Changing an antibody Fv against TerB, variant by variant

The target is tellurite resistance protein TerB: MEDTDLVASLIPAIEQQLESPETPFVKKTYERLMKDEETDEEDVLYMMAICLADESNRMFIDKRDFDIARYKELLDALPEIPQG

The starting Fv, with heavy (H:) and light (L:) chains each numbered sequentially: VH: EVQLLESGGGLVQPGGSLRLSCAASGFTFSNFKMSWVRQAPGKGLEWVSSIAKIFGEIYYADSVKGRFTISRDNSKNTLYLQMNSLRAEDTAVYYCARRPGYSTSGEGSTDVWGQGTTVTVSS VL: QAVLTQPASLSASPGASASLTCTLRSGSRRRIRSVYWYQQKPGSPPQYLLRYFTDFYKQQGSGVPSRFSGSKDASANAGILLISGLQSEDEADYYCMIVRNNKGVFGGGTKLTVL

Predicted structure:
């Protein structure tokens, strides 16, 4: 039994968002990061999952709806990872 | 059990062609980036090509670009490498590899390599 | 042009620790991000050991003992594989790999001898 990585468990959601017409900015972020000279696709997906986890956690802590604008801002700042 | 099995290697003359296959089992093939890695006799590892799981983006080593074509058939759980215009320096054991991901336990926690298939390019 | 340099060989005693380095020399000032480590024994395919990005974002390969660990030396722009409690079965070739421009780059390998 291996330790569960809660951020990694959100990678399937990132993959769904990459194909969704509802979240075109997610695909744009992926494409931007994949052009980075030091790119590793799995690290790109992981960093994006960190952003999703951050906003999802804030939604629960602050008892509010998911903030798409904040999620997009976190993604736009990558590869700078949110501090949580 | 996660397994990768390469086939299609053999002896070929310079300028010839071979098609390698890698049959995958024991995991959800479409969820993983796949790669070909080769090792010339007595030498180190050399990455050859990869195909991404997201949008199927394809990348090649400069030494093979224009001559080799990677593809995957998710319905058959099979990765391919079409090798054209083969040269003596392409002589190697060719490994199929599933790249490790950050995925949840069991499926994505490890890289898997096949046993390799030998390609010999000699006149 | 990115070049991953590994020492050609390293020897260490059973029970000791071995520190294998993987240094990136690049024409740009880019820093190593993820470093992948592989073990290869004679006549066998390589086996994935681990990936190290940061202390908080790292991955141990399935079935790989915890005595194998990764780190980075930022001042040297190097990845490090630490093997503690060396056993005779750890005698093998060790390769590092990074991704640059969406392409894999392997180091030349280190032959670890356990004496």

All structures here are predicted, and the binding outcomes are computed from them rather than measured.

1. The first variant is L:R33G/L:Y57F. In the starting design, our initial template, L:Arg33 forms a salt bridge with the target's Asp36 and rests against Glu38, while L:Tyr57 lies on Tyr46 and Ile50 (target residues carry no prefix). We'd expect binding on par with the template's, so neither change is kept. The glycine has no stable contact, the phenylalanine adds Met47 and Ile81, and H:Arg99 loses its salt bridge to Asp40. Gains and losses may cancel, or each may matter little.

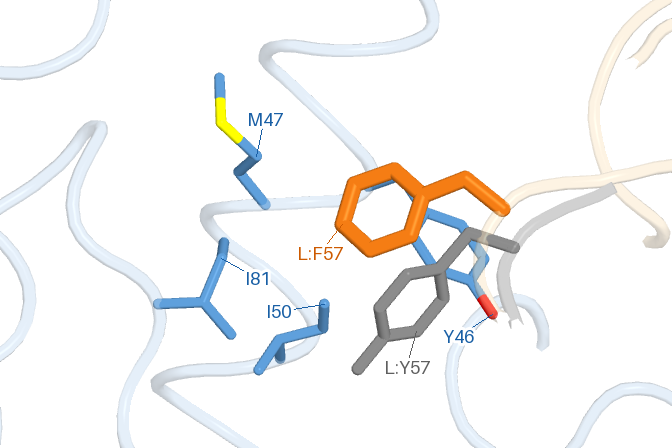
L:Y57F beside Tyr46, Met47, Ile50 and Ile81, with the old side chain gray, the new one orange and target residues blue. Each close-up shows one of several predicted models, with close polar atoms joined by dashes; the description keeps to bonds found in a majority of the models.

2. L:Y57E/L:V99N replaces the same tyrosine, along with a CDR-L3 valine that sits against Thr39 and Asp40. The prediction is a probable impairment, and the template stays. No reliable pose emerges, so the new contacts are unknown. Both changes put more polar groups at packing positions, and either could be responsible.

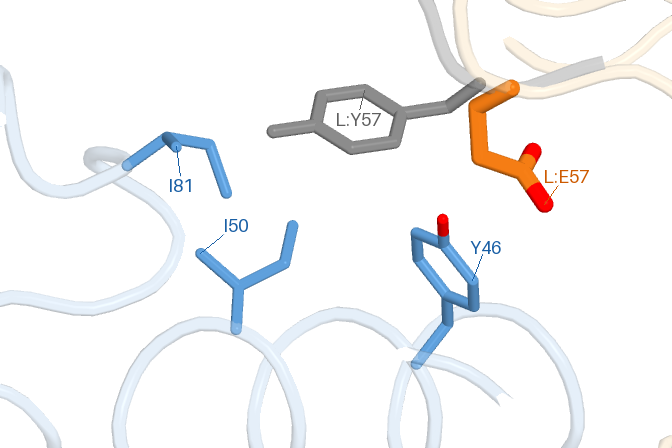
L:Y57E with the target's Tyr46, Ile50 and Ile81.

3. H:S103K/L:Y57I changes a CDR-H3 serine that grazes Ala8 and, again, the CDR-L2 tyrosine on Tyr46 and Ile50. The predicted effect on binding is strongly favorable, and this variant becomes the template. The lysine still only grazes Ala8, whereas the isoleucine keeps both partners and adds Met47. Nearby, L:Phe56 reaches Ile81, though L:Arg100 loses its salt bridge to Glu37. A compact, branched side chain plausibly suits this hydrophobic stretch of helix, but the pairing leaves the credit unresolved.

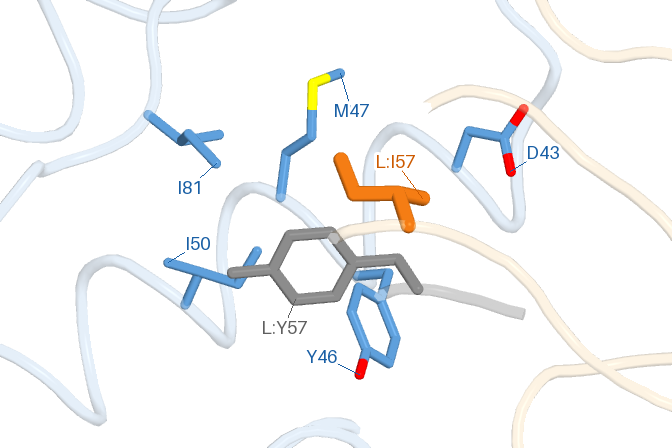
L:Y57I among the target's Asp43, Tyr46, Met47, Ile50 and Ile81.

4. L:R33G now comes alone, removing a CDR-L1 arginine that in this template only leans on Glu38. The change is predicted to be neutral for binding and is not kept. The glycine hardly reaches Glu38, and H:Lys33 replaces H:Ile54 against Glu41. The arginine's contact with this acidic loop seems dispensable.

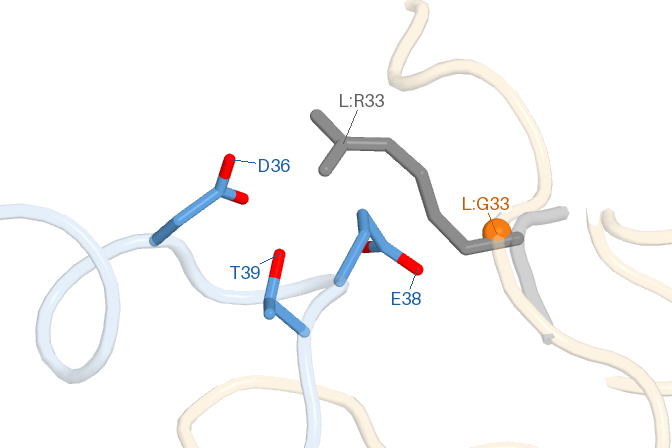
L:R33G next to the target's Asp36, Glu38 and Thr39.

5. H:G101S/L:R100H alters a glycine that skims Glu42 and an arginine that forms a salt bridge with Glu38. This variant should bind about as well as the template, which stays. The serine hydrogen-bonds to Glu42 and H:Lys103 gains Ile11 and a salt bridge to Glu15, but the histidine scarcely meets Glu38 and H:Lys53 loses its bridge to Glu42. It looks like an even trade of polar contacts.

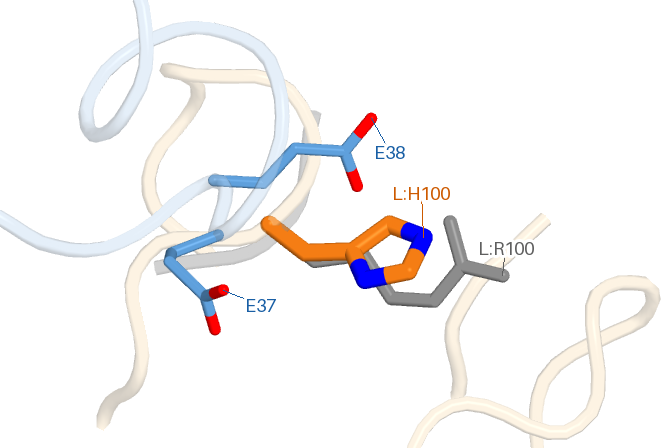
L:R100H with the target's Glu37 and Glu38.

6. L:I57W puts tryptophan where isoleucine nestles against Tyr46, Met47 and Ile50. We'd expect weaker binding than the template's, so isoleucine remains. The tryptophan keeps those partners, adds Ile81 and hydrogen-bonds to Asp43, while L:Phe56 loses Ile81 and H:Tyr102 stops packing against Asp43. The large ring may win its contacts by displacing its neighbors, so touching more of the target need not mean fitting it better.

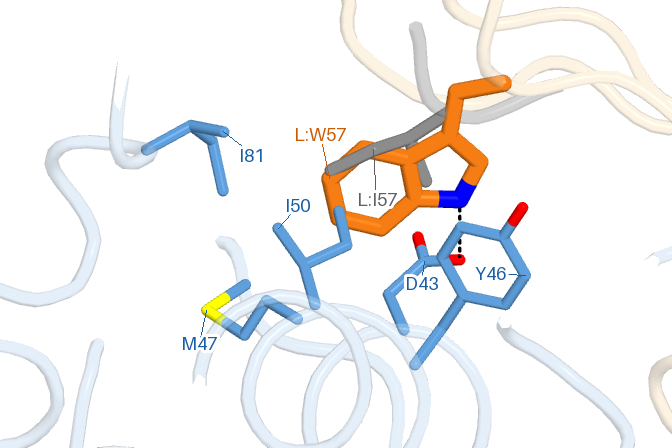
L:I57W among the target's Asp43, Tyr46, Met47, Ile50 and Ile81.

7. H:K33T replaces a CDR-H1 lysine that forms a salt bridge with Asp40. The prediction is a probable improvement, and the change joins the template. Threonine only brushes Glu41, but H:Ile54 gains Leu18, H:Lys103 gains Pro12, and H:Tyr102 makes a backbone hydrogen bond with Glu42. H:Lys53 and H:Ile54 give up their backbone hydrogen bonds with Glu41. A shorter side chain may let the heavy-chain loops settle in a way that outweighs the lost salt bridge.

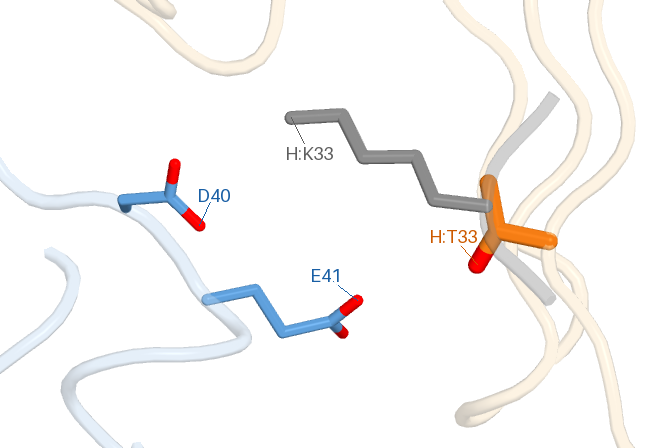
H:K33T beside the target's Asp40 and Glu41.

8. L:R31P/L:I57Y swaps an arginine with no lasting target contact for proline, and restores tyrosine where isoleucine meets Tyr46 and Ile50. The computed effect on binding is severely detrimental, and the template stands. The proline has no lasting contact either, the tyrosine holds only Tyr46, and L:Arg33 loses its salt bridge to Asp36. A poorer fit for the ring would agree with earlier variants, but proline may also distort CDR-L1.

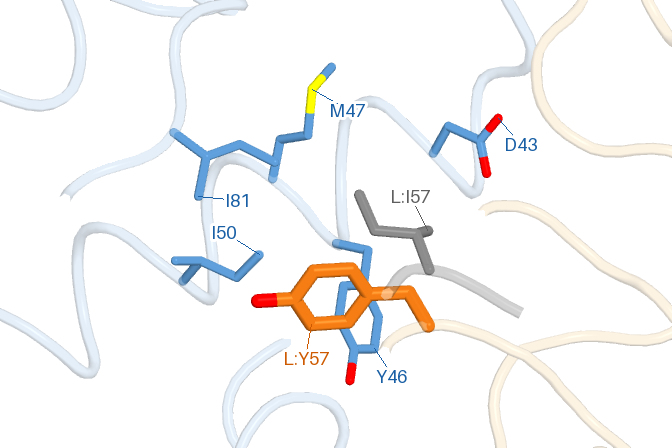
L:I57Y with the target's Asp43, Tyr46, Met47, Ile50 and Ile81.

9. L:R33H/L:S34K changes two neighbors: the arginine on Asp36 and Glu38, and a serine that hydrogen-bonds to Asp43. The pair is predicted to hurt binding badly and is dropped. The histidine loses Asp36 but bonds to the Glu38 backbone, and the lysine presses against Asp43 with neither a hydrogen bond nor a salt bridge. Since removing L:Arg33 is tolerated in an earlier template, suspicion falls on the lysine, which may be too long for this site.

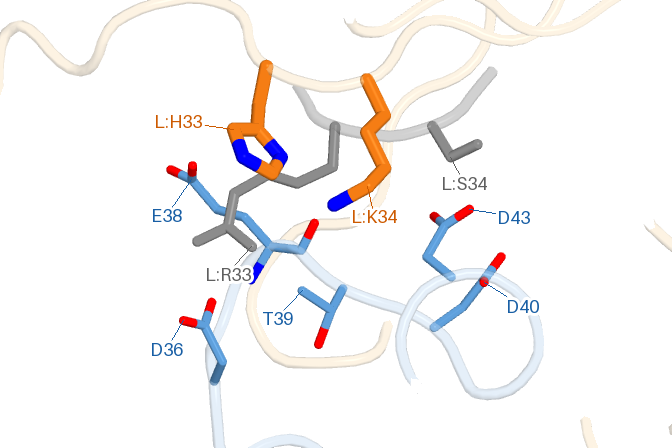
L:R33H/L:S34K facing the target's Asp36, Glu38, Thr39, Asp40 and Asp43.

10. H:Y102R replaces a CDR-H3 tyrosine that lies across Glu42, Asp43 and Tyr46, with a hydrogen bond to Asp43 and a backbone one with Glu42. This variant should bind far less tightly than the template and is set aside. The arginine keeps Tyr46 but turns to Ala8 and Ile11, losing both hydrogen bonds. Even beside two acidic residues, positive charge apparently cannot replace the ring and its hydroxyl.

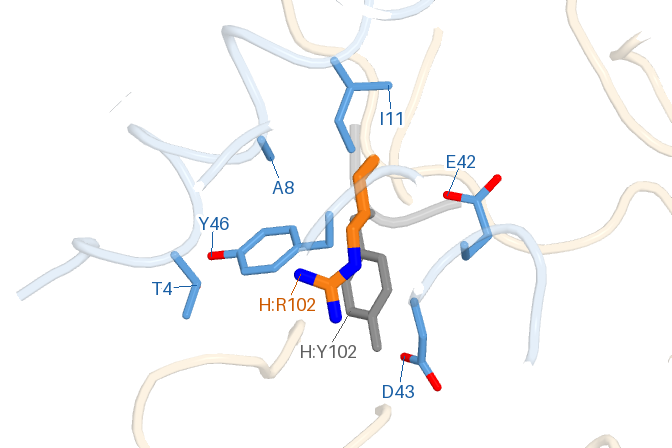
H:Y102R among the target's Ala8, Ile11, Glu42, Asp43 and Tyr46.

11. L:F53M exchanges a CDR-L2 phenylalanine that rests on Asp43. We'd expect binding to match the template's, and phenylalanine stays. Methionine makes the same contact, and H:Thr33 picks up a hydrogen bond to Glu41. This position seems to accept nonpolar bulk with or without a ring.

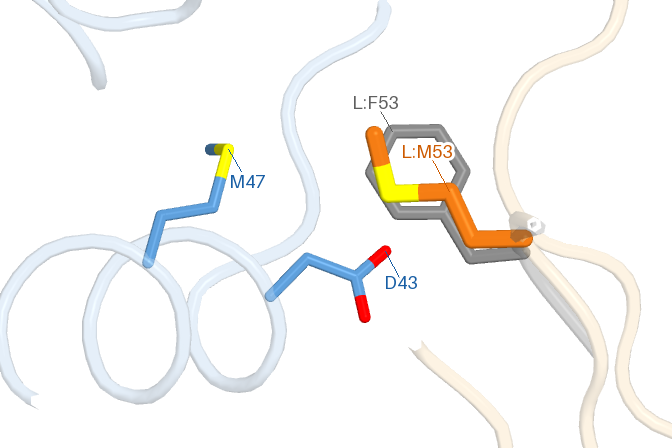
L:F53M beside the target's Asp43 and Met47.

12. H:Y102T puts threonine in place of the tyrosine spanning Glu42, Asp43 and Tyr46. A large impairment is predicted, so the template is unchanged. Threonine touches only Ile11, and the framework residue L:Arg51 comes off Glu42. Although threonine also has a hydroxyl, it is probably too short to bring it to Asp43 or to cover the same surface.

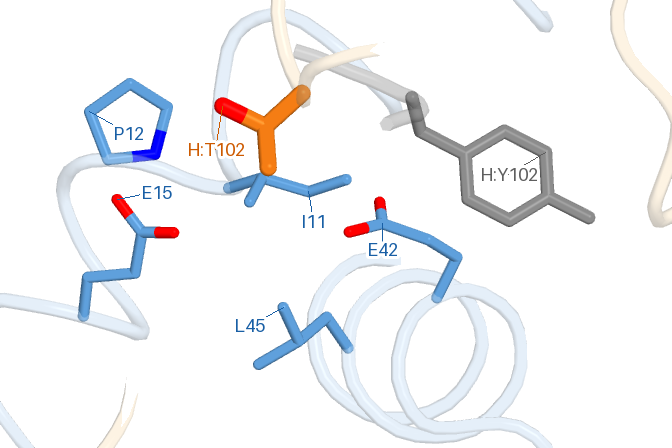
H:Y102T, with the old binder laid onto the new pose, near the target's Ile11, Pro12, Glu15, Glu42 and Leu45.

13. H:K53S changes a CDR-H2 lysine that forms salt bridges with Glu15 and Glu42. The modelled effect on binding is detrimental, and lysine is retained. Serine finds no steady partner, and H:Lys103 slips off Pro12. Linking these glutamates likely takes both length and positive charge.

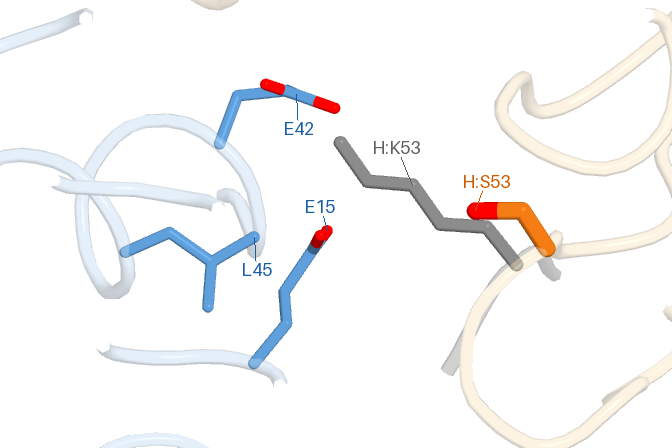
H:K53S with the target's Glu15, Glu42 and Leu45.

14. H:T33Y introduces a ring where threonine lightly touches Glu41. The change is expected to hurt binding, so threonine stays. Tyrosine makes no more of Glu41, while H:Thr104 gains Asp5 and H:Lys103 loses Pro12. The direct contacts don't explain the result, though it fits the idea that a small residue here lets the neighboring loops sit better.

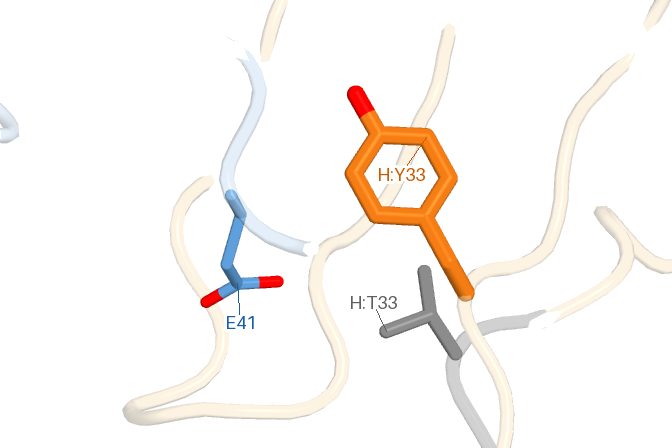
H:T33Y next to the target's Glu41.

15. L:S34N replaces the serine that hydrogen-bonds to Asp43. This variant should bind less tightly than the template and is not kept. Asparagine bonds to both Asp40 and Asp43 and packs against the latter, so contacts alone don't account for the decline. Taken with the lysine variant, it suggests little room for anything larger than serine.

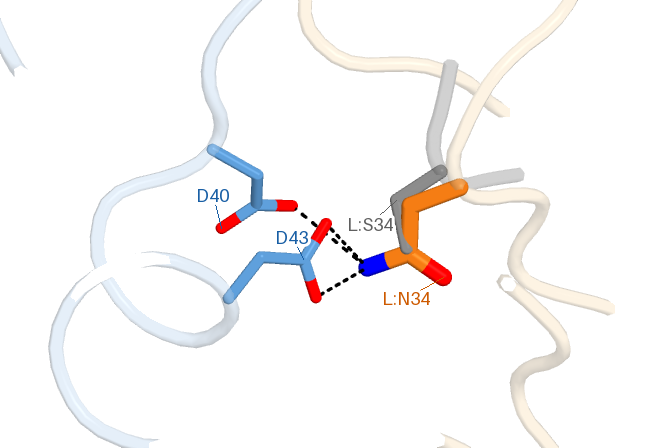
L:S34N beside the target's Asp40 and Asp43.

16. H:Y102T/L:F53Y changes the tyrosine on Glu42, Asp43 and Tyr46 together with the phenylalanine on Asp43. We'd expect much weaker binding than the template's, and neither change is kept. L:Tyr53 still rests on Asp43, while the threonine touches Ile11 and retains the backbone bond with Glu42 but loses Asp43 and Tyr46. H:Y102T alone gives a large predicted loss, so it probably suffices to explain this one.

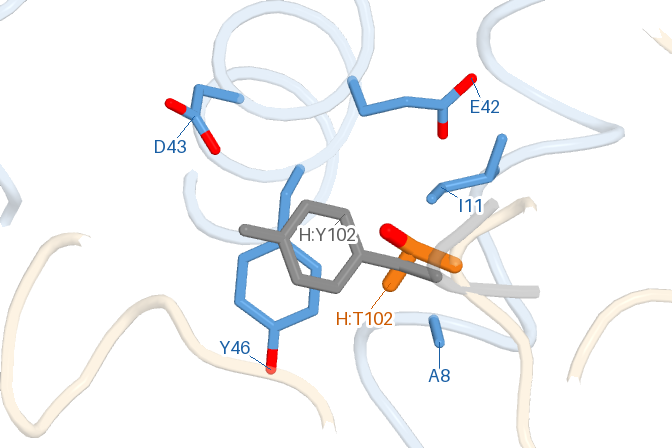
H:Y102T among the target's Ala8, Ile11, Glu42, Asp43 and Tyr46.

The best design is variant 7, which carries H:K33T/H:S103K/L:Y57I and is predicted to bind far better than the start: VH: EVQLLESGGGLVQPGGSLRLSCAASGFTFSNFTMSWVRQAPGKGLEWVSSIAKIFGEIYYADSVKGRFTISRDNSKNTLYLQMNSLRAEDTAVYYCARRPGYKTSGEGSTDVWGQGTTVTVSS VL: QAVLTQPASLSASPGASASLTCTLRSGSRRRIRSVYWYQQKPGSPPQYLLRYFTDFIKQQGSGVPSRFSGSKDASANAGILLISGLQSEDEADYYCMIVRNNKGVFGGGTKLTVL

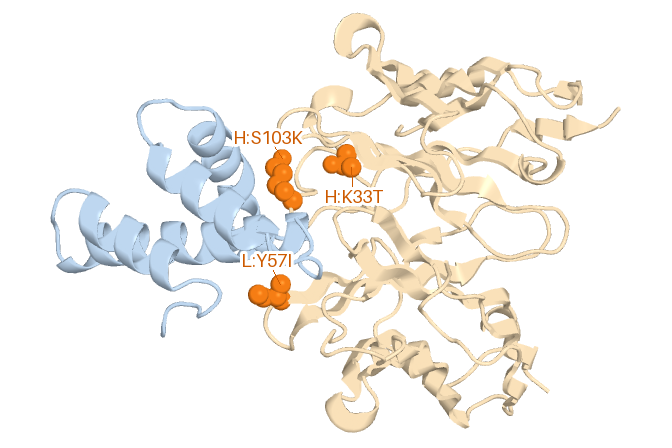
The whole final complex, with TerB pale blue, the Fv pale orange and the side chains of H:K33T/H:S103K/L:Y57I as orange spheres.

The predictions favor a binder that covers TerB's acidic run from Asp36 to Asp43 and the hydrophobic helix surface just beyond it. The clearest preferences are tyrosine at H:102 across Glu42, Asp43 and Tyr46, a long, positive side chain at H:53 between Glu15 and Glu42, and a small hydrogen-bonding serine at L:34 against Asp43. They also favor a compact hydrophobic residue at L:57 on Tyr46 and Ile50, and a small one at H:33.

The modelled interface extends further, with H:Ile54 and H:Phe55 around Tyr30, L:Tyr36 and L:Val99 on Asp40, and L:Asn101 paired with the Glu37 backbone. None of these is tested in isolation, and neither is H:Lys103. L:33 tolerates glycine, and L:53 tolerates methionine.

The predictions argue against replacing H:Tyr102, shortening H:Lys53, enlarging H:33 or L:34, and putting a bulky ring or, less certainly, an acid at L:57. Acidic as this site is, they reward positive charge only where the side chain also fits.